Researcher: The target is a DUF2169 domain-containing protein from Alphaproteobacteria: MKLTFSPTRMDATLTASVAGDVLTLNGSALDFSPLPPGATLPCAAIGCDWIAGDVTRDEAGVLSVPLILPHGPIPWPAPPEAQAVTHPEPMEVGDGPVALPHYEAPQIEEDAE

The starting minibinder is: SRAARRLRRRYRGRALPLRLHGYTIVAAVRPPQVPLSAILELMRLMHEAYRRGDMERLAREDAIVPVRVGPYTFPVAVERQ

This is the structural model for those sequences.
Amino acid sequence: MKLTFSPTRMDATLTASVAGDVLTLNGSALDFSPLPPGATLPCAAIGCDWIAGDVTRDEAGVLSVPLILPHGPIPWPAPPEAQAVTHPEPMEVGDGPVALPHYEAPQIEEDAE
Amino acid sequence: SRAARRLRRRYRGRALPLRLHGYTIVAAVRPPQVPLSAILELMRLMHEAYRRGDMERLAREDAIVPVRVGPYTFPVAVERQ
């Protein structure tokens, strides 16, 4: 399964896992196993807000799923570490938890906790 | 195609373009909400029609045809891309 990412500043978080052609997003399973080779499923048919675009299976049978990638506020100018979420690379993933691109901004120290 | 244009006008945002092997299958989604599994089964059935060579005939006929998937019946128009 190939994942691509559309970065979006938001407070919500995403957890993803894969089992074959099943993509589970925040506990909701999406089973793409019936999607034929050479087919494109429009995102509107999926009904999942974490899907950022159309889902495809190529002629070789490879499933491609574009995801919303949530991230927190990024300081300006953006530090190099933030490139993981501002310019995320496509991922080829197997079964199990997905190590989604992430960035954690340094906590601003106001007073002692 | 005339059938696809009619279907898109009648159902507006509930007409979904499913793409398959150089064809667009315009399928109307109607209330109640159609589950993803039914839409995927429709795509599987259209892939079987493609493998049988029926898609070019369906595109040439330029008609809205009913396709049955379990309890659902989808009005469908096939057009060549």

Modeller: All structures and binding changes here are predicted, not measured.

Researcher: Would His21Gln in the binder be a gain or a loss for binding?

Modeller: A large predicted gain. Both residues at this loop position hydrogen-bond to target Glu59 and the backbone of target Pro37 and Gly38, so the contacts don't explain the difference. This mutant becomes the working design.

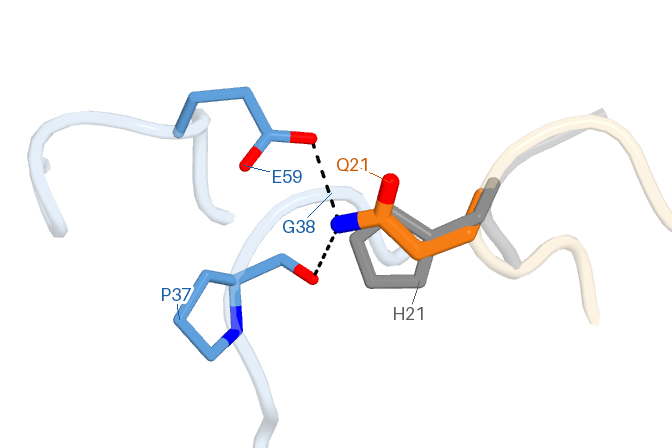
His21Gln, with the old side chain gray, the new one orange, and target Pro37, Gly38 and Glu59 blue. The close-ups each come from a single predicted structure, whose polar contacts are dashed; only those that persist from model to model count as bonds in the text.

Researcher: What does Leu18Lys do to binding?

Modeller: It is predicted to weaken binding sharply. Leu18, on the binder's first strand, rests against target Pro42, while the mutant has no reliable placement. A charged side chain probably suits that nonpolar ring poorly. Leucine stays.

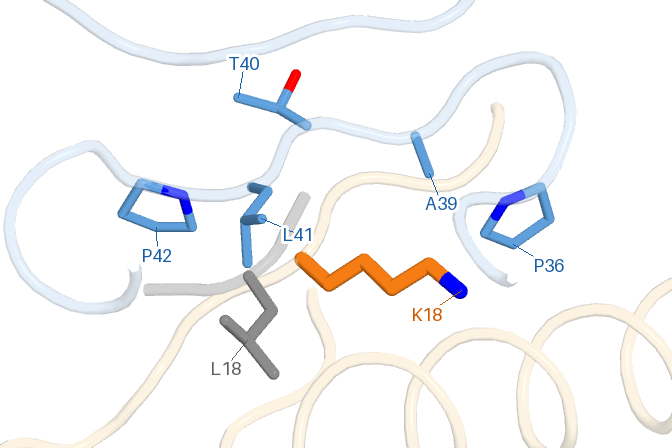
Leu18Lys with target Thr40, Leu41 and Pro42.

Researcher: What follows from Pro17Ile, Gln21Glu, Ile39Thr and Arg57Glu together?

Modeller: Decline, predicted to be steep. Beforehand, binder Pro17 grazes target Thr40 and Pro42, binder Ile39 meets target Ala45, and binder Arg57 has no lasting contact. Glutamate at 21 might repel target Glu59, but the mutant's placement is uncertain and no substitution is isolated. None is kept.

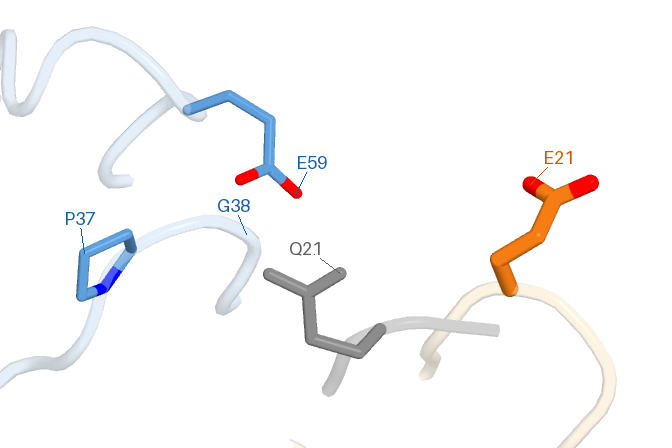
Gln21Glu, overlaid on the earlier design's pose, with target Pro37, Gly38 and Glu59.

Researcher: Summarise the consequence of Val29Ala with Met55Leu.

Modeller: Enhanced binding is predicted, and both enter the working design. Neither position, one in a loop and one in the third helix, steadily touches the target before or after, so the contacts offer no explanation.

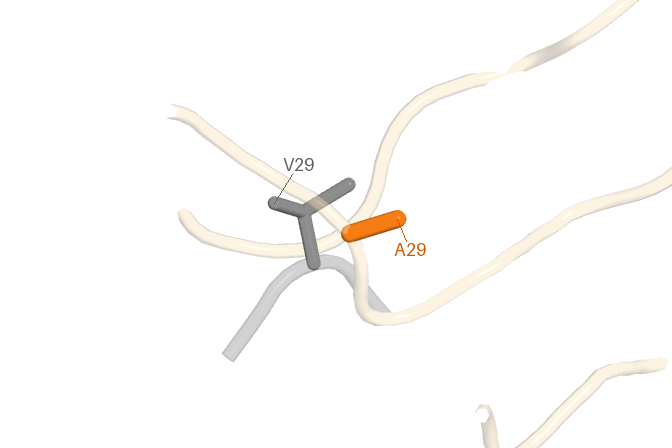
Val29Ala, with no target residue near enough to draw.

Researcher: Would Leu16Val with Pro17Ile be a gain or a loss?

Modeller: A large predicted loss. On the binder's first strand, Leu16 lies against target Ala44 and Ala45, whereas valine only brushes Ala45. Binder residue 17 skims target Pro42 either way. Shorter reach or the loss of proline's rigidity could be responsible. Both are dropped.

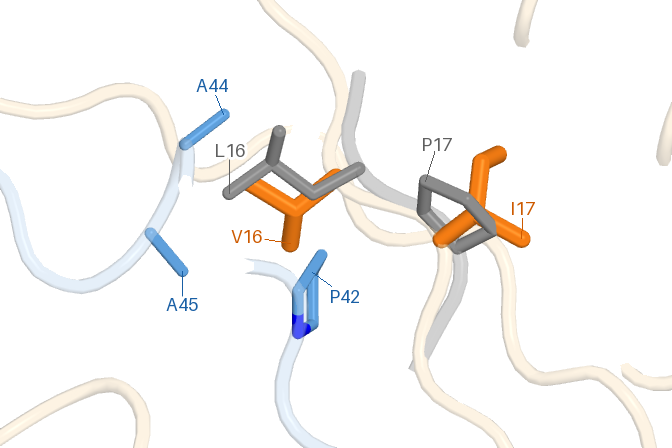
Leu16Val and Pro17Ile with target Pro42, Ala44 and Ala45.

Researcher: What does Leu18Lys do alongside Pro31Met?

Modeller: The pair greatly weakens modelled binding. Lysine lies against target Leu41, where leucine met Pro42. Binder loop residue 31 loses target Ala45, and binder Met43 loses target Leu35. Thinner nonpolar packing is a plausible cause, and the working design stands.

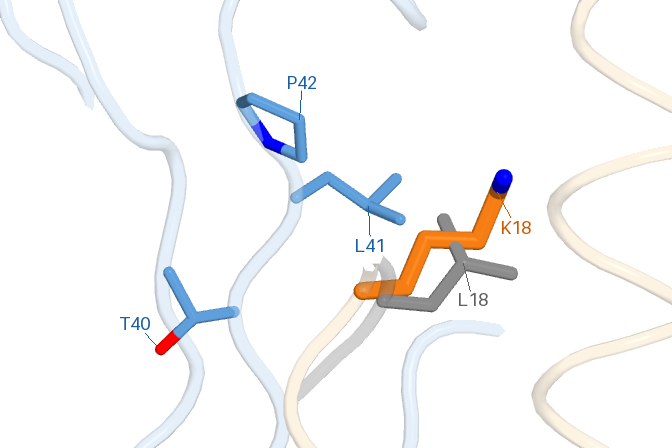
Leu18Lys beside target Thr40, Leu41 and Pro42.

Researcher: Describe the effect of Met43Gln.

Modeller: Decline, and a large one by prediction. From the binder's second helix, methionine nestles against target Leu35, Pro36 and Leu41. Glutamine keeps target Pro36, meets Ala39 and hydrogen-bonds to the Thr40 backbone, but loses both leucines. The new bond apparently cannot replace that hydrophobic contact, so methionine stays.

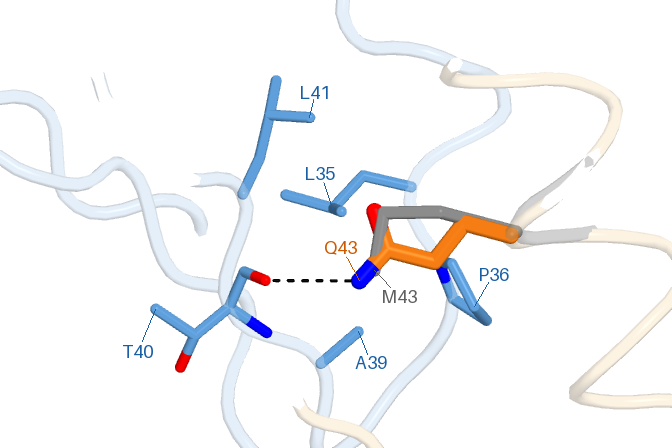
Met43Gln with target Leu35, Pro36, Ala39, Thr40 and Leu41.

Researcher: How would you summarise Arg9Glu, Leu16Val, Gln21Lys and Pro31Asp together?

Modeller: Greatly reduced binding is expected. Binder positions 16 and 31 both lose their hold around target Ala45, while position 9 has no steady contact either way. Binder Lys21 forms a salt bridge with target Glu59 but lacks the bond to target Pro37. The blame can't be apportioned, and none is retained.

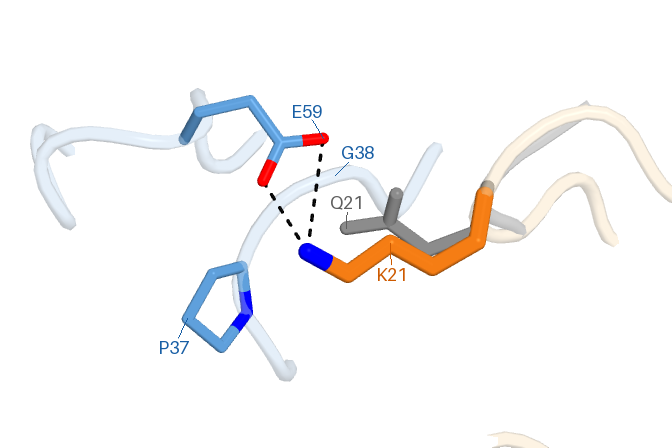
Gln21Lys with target Pro37, Gly38 and Glu59.

Researcher: Would Arg10Gln, Leu20Val, Ile39Thr and Leu45Ala be a gain or a loss?

Modeller: A predicted gain, and all four join the working design. Binder strand residue 20 goes from resting on target Pro36 and Ala39 to grazing Gly38 and Ala39. Binder helix residue 39 goes from resting on target Ala45 to grazing it and Leu41. The other two positions never engage steadily. These lighter contacts don't explain the gain, and no single substitution can take credit.

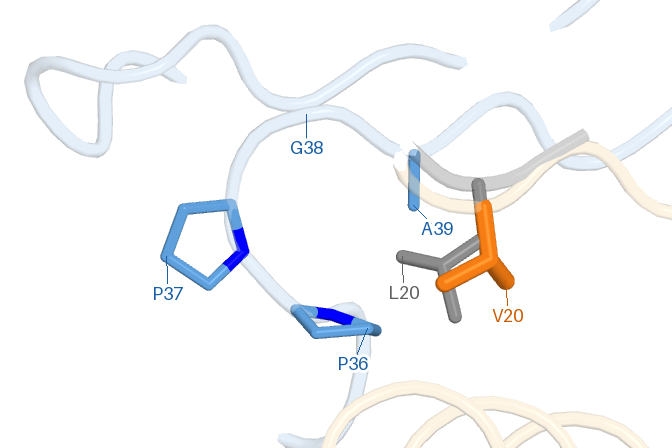
Leu20Val with target Pro36, Pro37, Gly38 and Ala39.

Researcher: What do Leu36Gly and Leu40Ala do to binding?

Modeller: They severely weaken predicted binding. On the binder's second helix, Leu36 covers target Leu41 and Ile46, and Leu40 covers target Pro34, Leu35 and Leu41. The mutant can't be placed reliably. Such small residues probably leave that hydrophobic patch uncovered, and glycine may also loosen the helix. Both leucines stay.

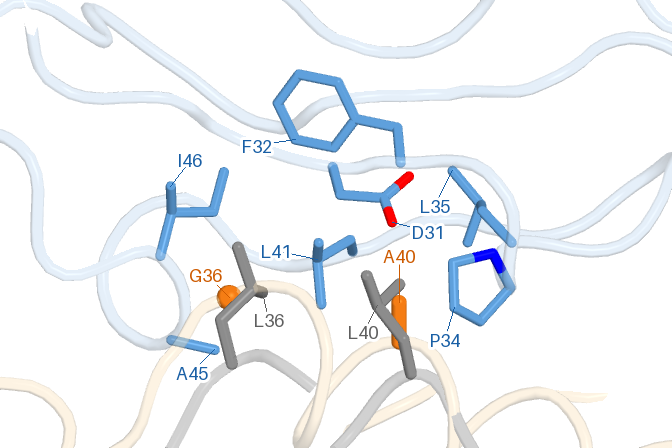
Leu36Gly and Leu40Ala with target Pro34, Leu35, Leu41 and Ile46.

Researcher: What change comes from Leu16Val with Gln21Ser?

Modeller: None, or little, is predicted. Binder residue 16 trades target Ala44 and Ala45 for Pro42, and binder Ser21 keeps only the backbone bond to target Gly38. So valine can be accommodated in this setting, and glutamine's other bonds aren't indispensable. The working design is unchanged.

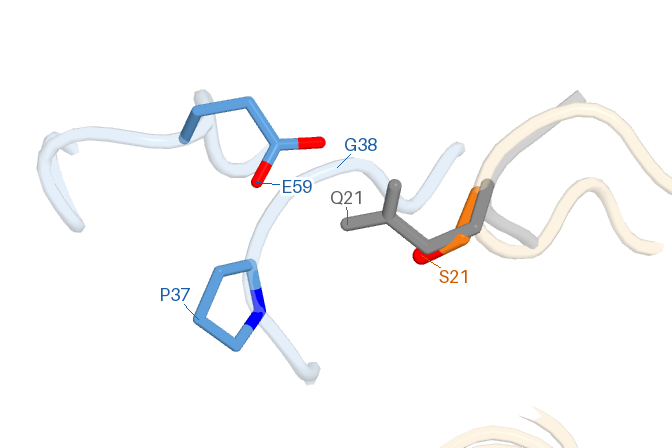
Gln21Ser with target Pro37, Gly38 and Glu59.

Researcher: Summarise the consequence of Gln21Arg with His47Tyr.

Modeller: Essentially unaltered binding, as computed. Arginine keeps the backbone bond to target Gly38 and forms a salt bridge with Glu59, but loses the Pro37 bond. On the second helix, tyrosine extends histidine's contact with target Pro36 to Pro37. These changes may offset each other, and neither is adopted.

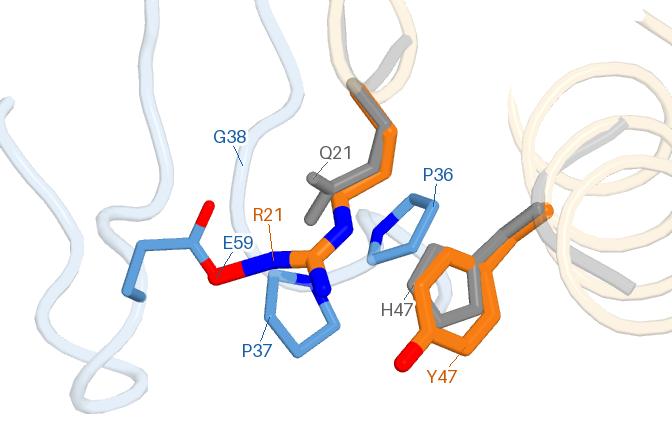
Gln21Arg and His47Tyr with target Pro36, Pro37, Gly38 and Glu59.

Researcher: Would Arg44Phe be a gain or a loss?

Modeller: Neither one, by prediction. This second-helix arginine leans on target Pro34, while phenylalanine only skims Pro34 and Pro36. The ring seems to find little extra surface to cover, and arginine remains.

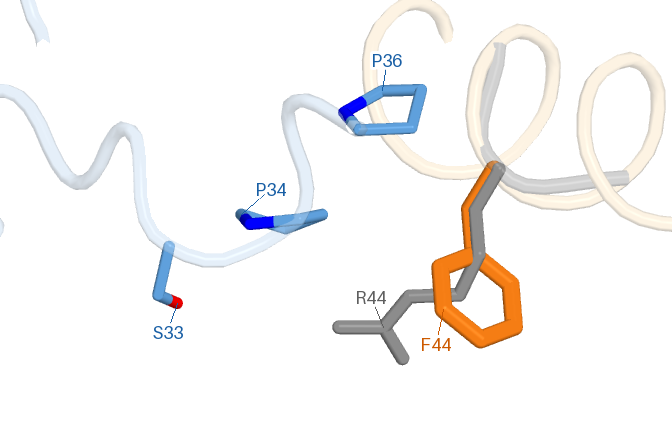
Arg44Phe with target Ser33, Pro34 and Pro36.

Researcher: What do Val20Tyr, Pro31Tyr, Leu36Tyr and Glu41Trp do together?

Modeller: They are expected to weaken binding greatly. In the working design, Val20 grazes target Gly38 and Ala39, Pro31 meets target Ala45 and Gly47, Leu36 meets target Leu41 and Ile46, and Glu41 meets target Pro34. Four bulky aromatics may crowd these sites, though no dependable arrangement emerges to show it. All are discarded.

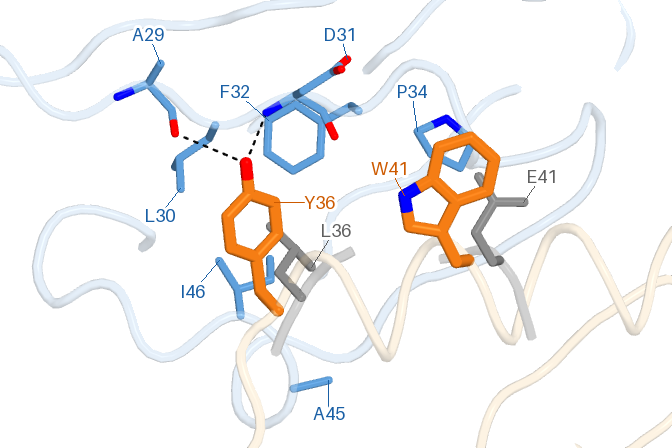
Leu36Tyr and Glu41Trp with target Phe32, Pro34, Ala45 and Ile46.

Researcher: Give me a verdict on Leu40Phe.

Modeller: Decline, computed to be large. Phenylalanine keeps leucine's partners, target Pro34, Leu35 and Leu41, and adds Phe32, so the contacts alone don't account for it. The rigid ring may fit this patch less comfortably despite touching more of it. Leucine is kept.

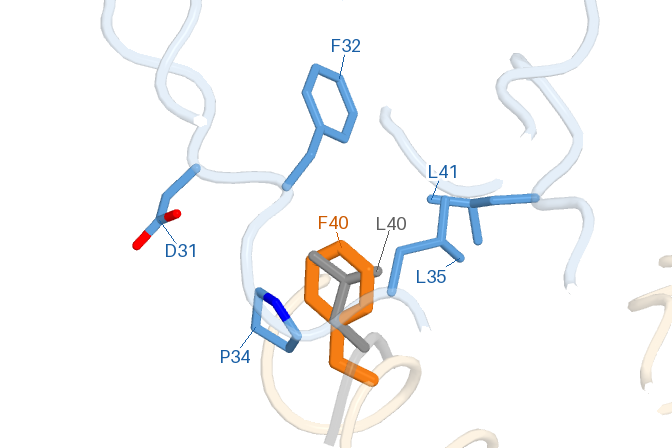
Leu40Phe with target Phe32, Pro34, Leu35 and Leu41.

Researcher: Sum up Arg30Asp, Leu36His, Glu41Ile and Arg44Leu.

Modeller: Much reduced binding is predicted. Beforehand, binder Arg30 brushes target Ala44, binder Leu36 covers target Leu41 and Ile46, and binder Glu41 and Arg44 meet target Pro34. The new contacts are uncertain. Polar histidine may suit leucine's hydrophobic site poorly, but its effect isn't isolated. None carries forward.

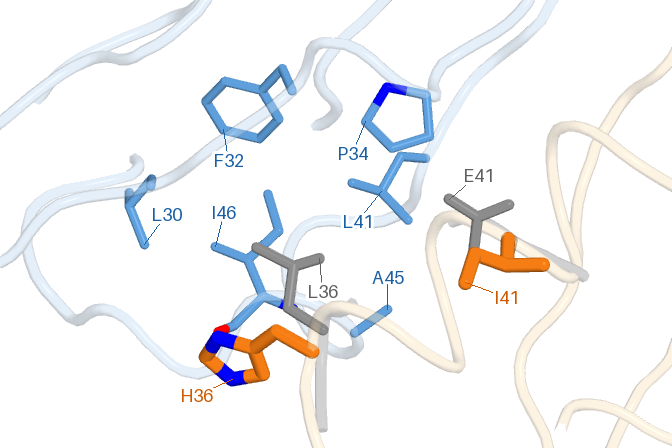
Leu36His and Glu41Ile, overlaid on the earlier design's pose, with target Pro34, Leu41 and Ile46.

Researcher: Would Leu16Glu with Leu18Val be a gain or a loss?

Modeller: A predicted loss. Valine still rests on target Pro42, but glutamate only grazes target Ala44 and Ala45. Binder Pro31 also loses target Ala45 and Gly47, and binder Leu40 loses target Leu41. A charge beside the alanines may unsettle nearby packing, though the shorter valine could contribute. Neither is kept.

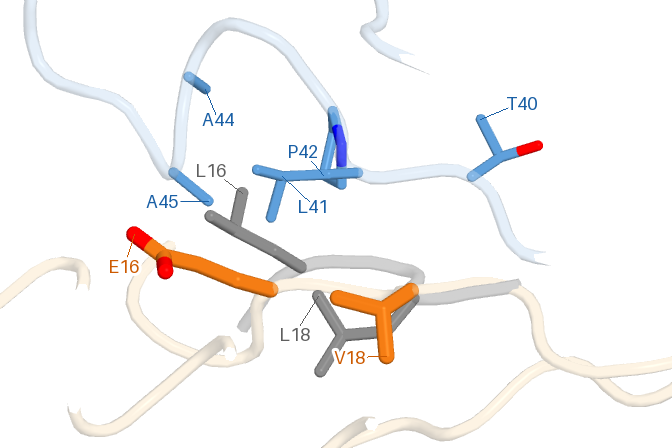
Leu16Glu and Leu18Val with target Pro42, Ala44 and Ala45.

Researcher: Which design is best overall?

Modeller: The one carrying Arg10Gln, Leu20Val, His21Gln, Val29Ala, Ile39Thr, Leu45Ala and Met55Leu. It is predicted to bind far better than the start, with a confidently modelled interface: SRAARRLRRQYRGRALPLRVQGYTIVAAARPPQVPLSATLELMRAMHEAYRRGDLERLAREDAIVPVRVGPYTFPVAVERQ

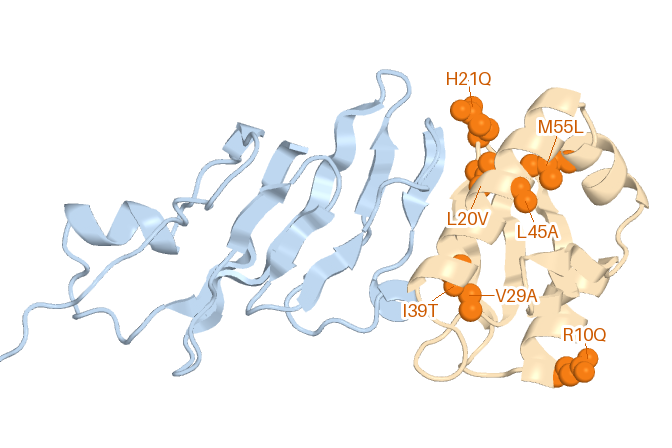
The final complex, with the target pale blue, the binder pale orange and side chains that differ from the start as orange spheres.

Researcher: What does this target want from a binder?

Modeller: The predictions favor backbone pairing beside well-fitted hydrophobic packing. Binder Arg19 and Gln21 pair with the backbone of target Thr40 and Gly38. At 21, glutamine also bonds to target Pro37 and Glu59 and is strongly favored over histidine, while serine and arginine each hold level in a double mutant.

On the binder's second helix, the favored side chains are nonpolar and nonaromatic: Leu36, Leu40 and Met43, which together cover target Pro34, Leu35, Pro36, Leu41 and Ile46. Binder Leu16, Leu18 and Pro31 extend that cover to target Pro42, Ala44 and Ala45. Binder positions 44 and 47 appear more permissive.

The predictions argue most directly against lysine at binder position 18, phenylalanine at 40 and glutamine at 43. Combined substitutions also caution against shrinking 36 and 40 together, putting charge at 16 or adding several aromatics at once. An extra contact, hydrogen bond or salt bridge does not by itself ensure better predicted binding.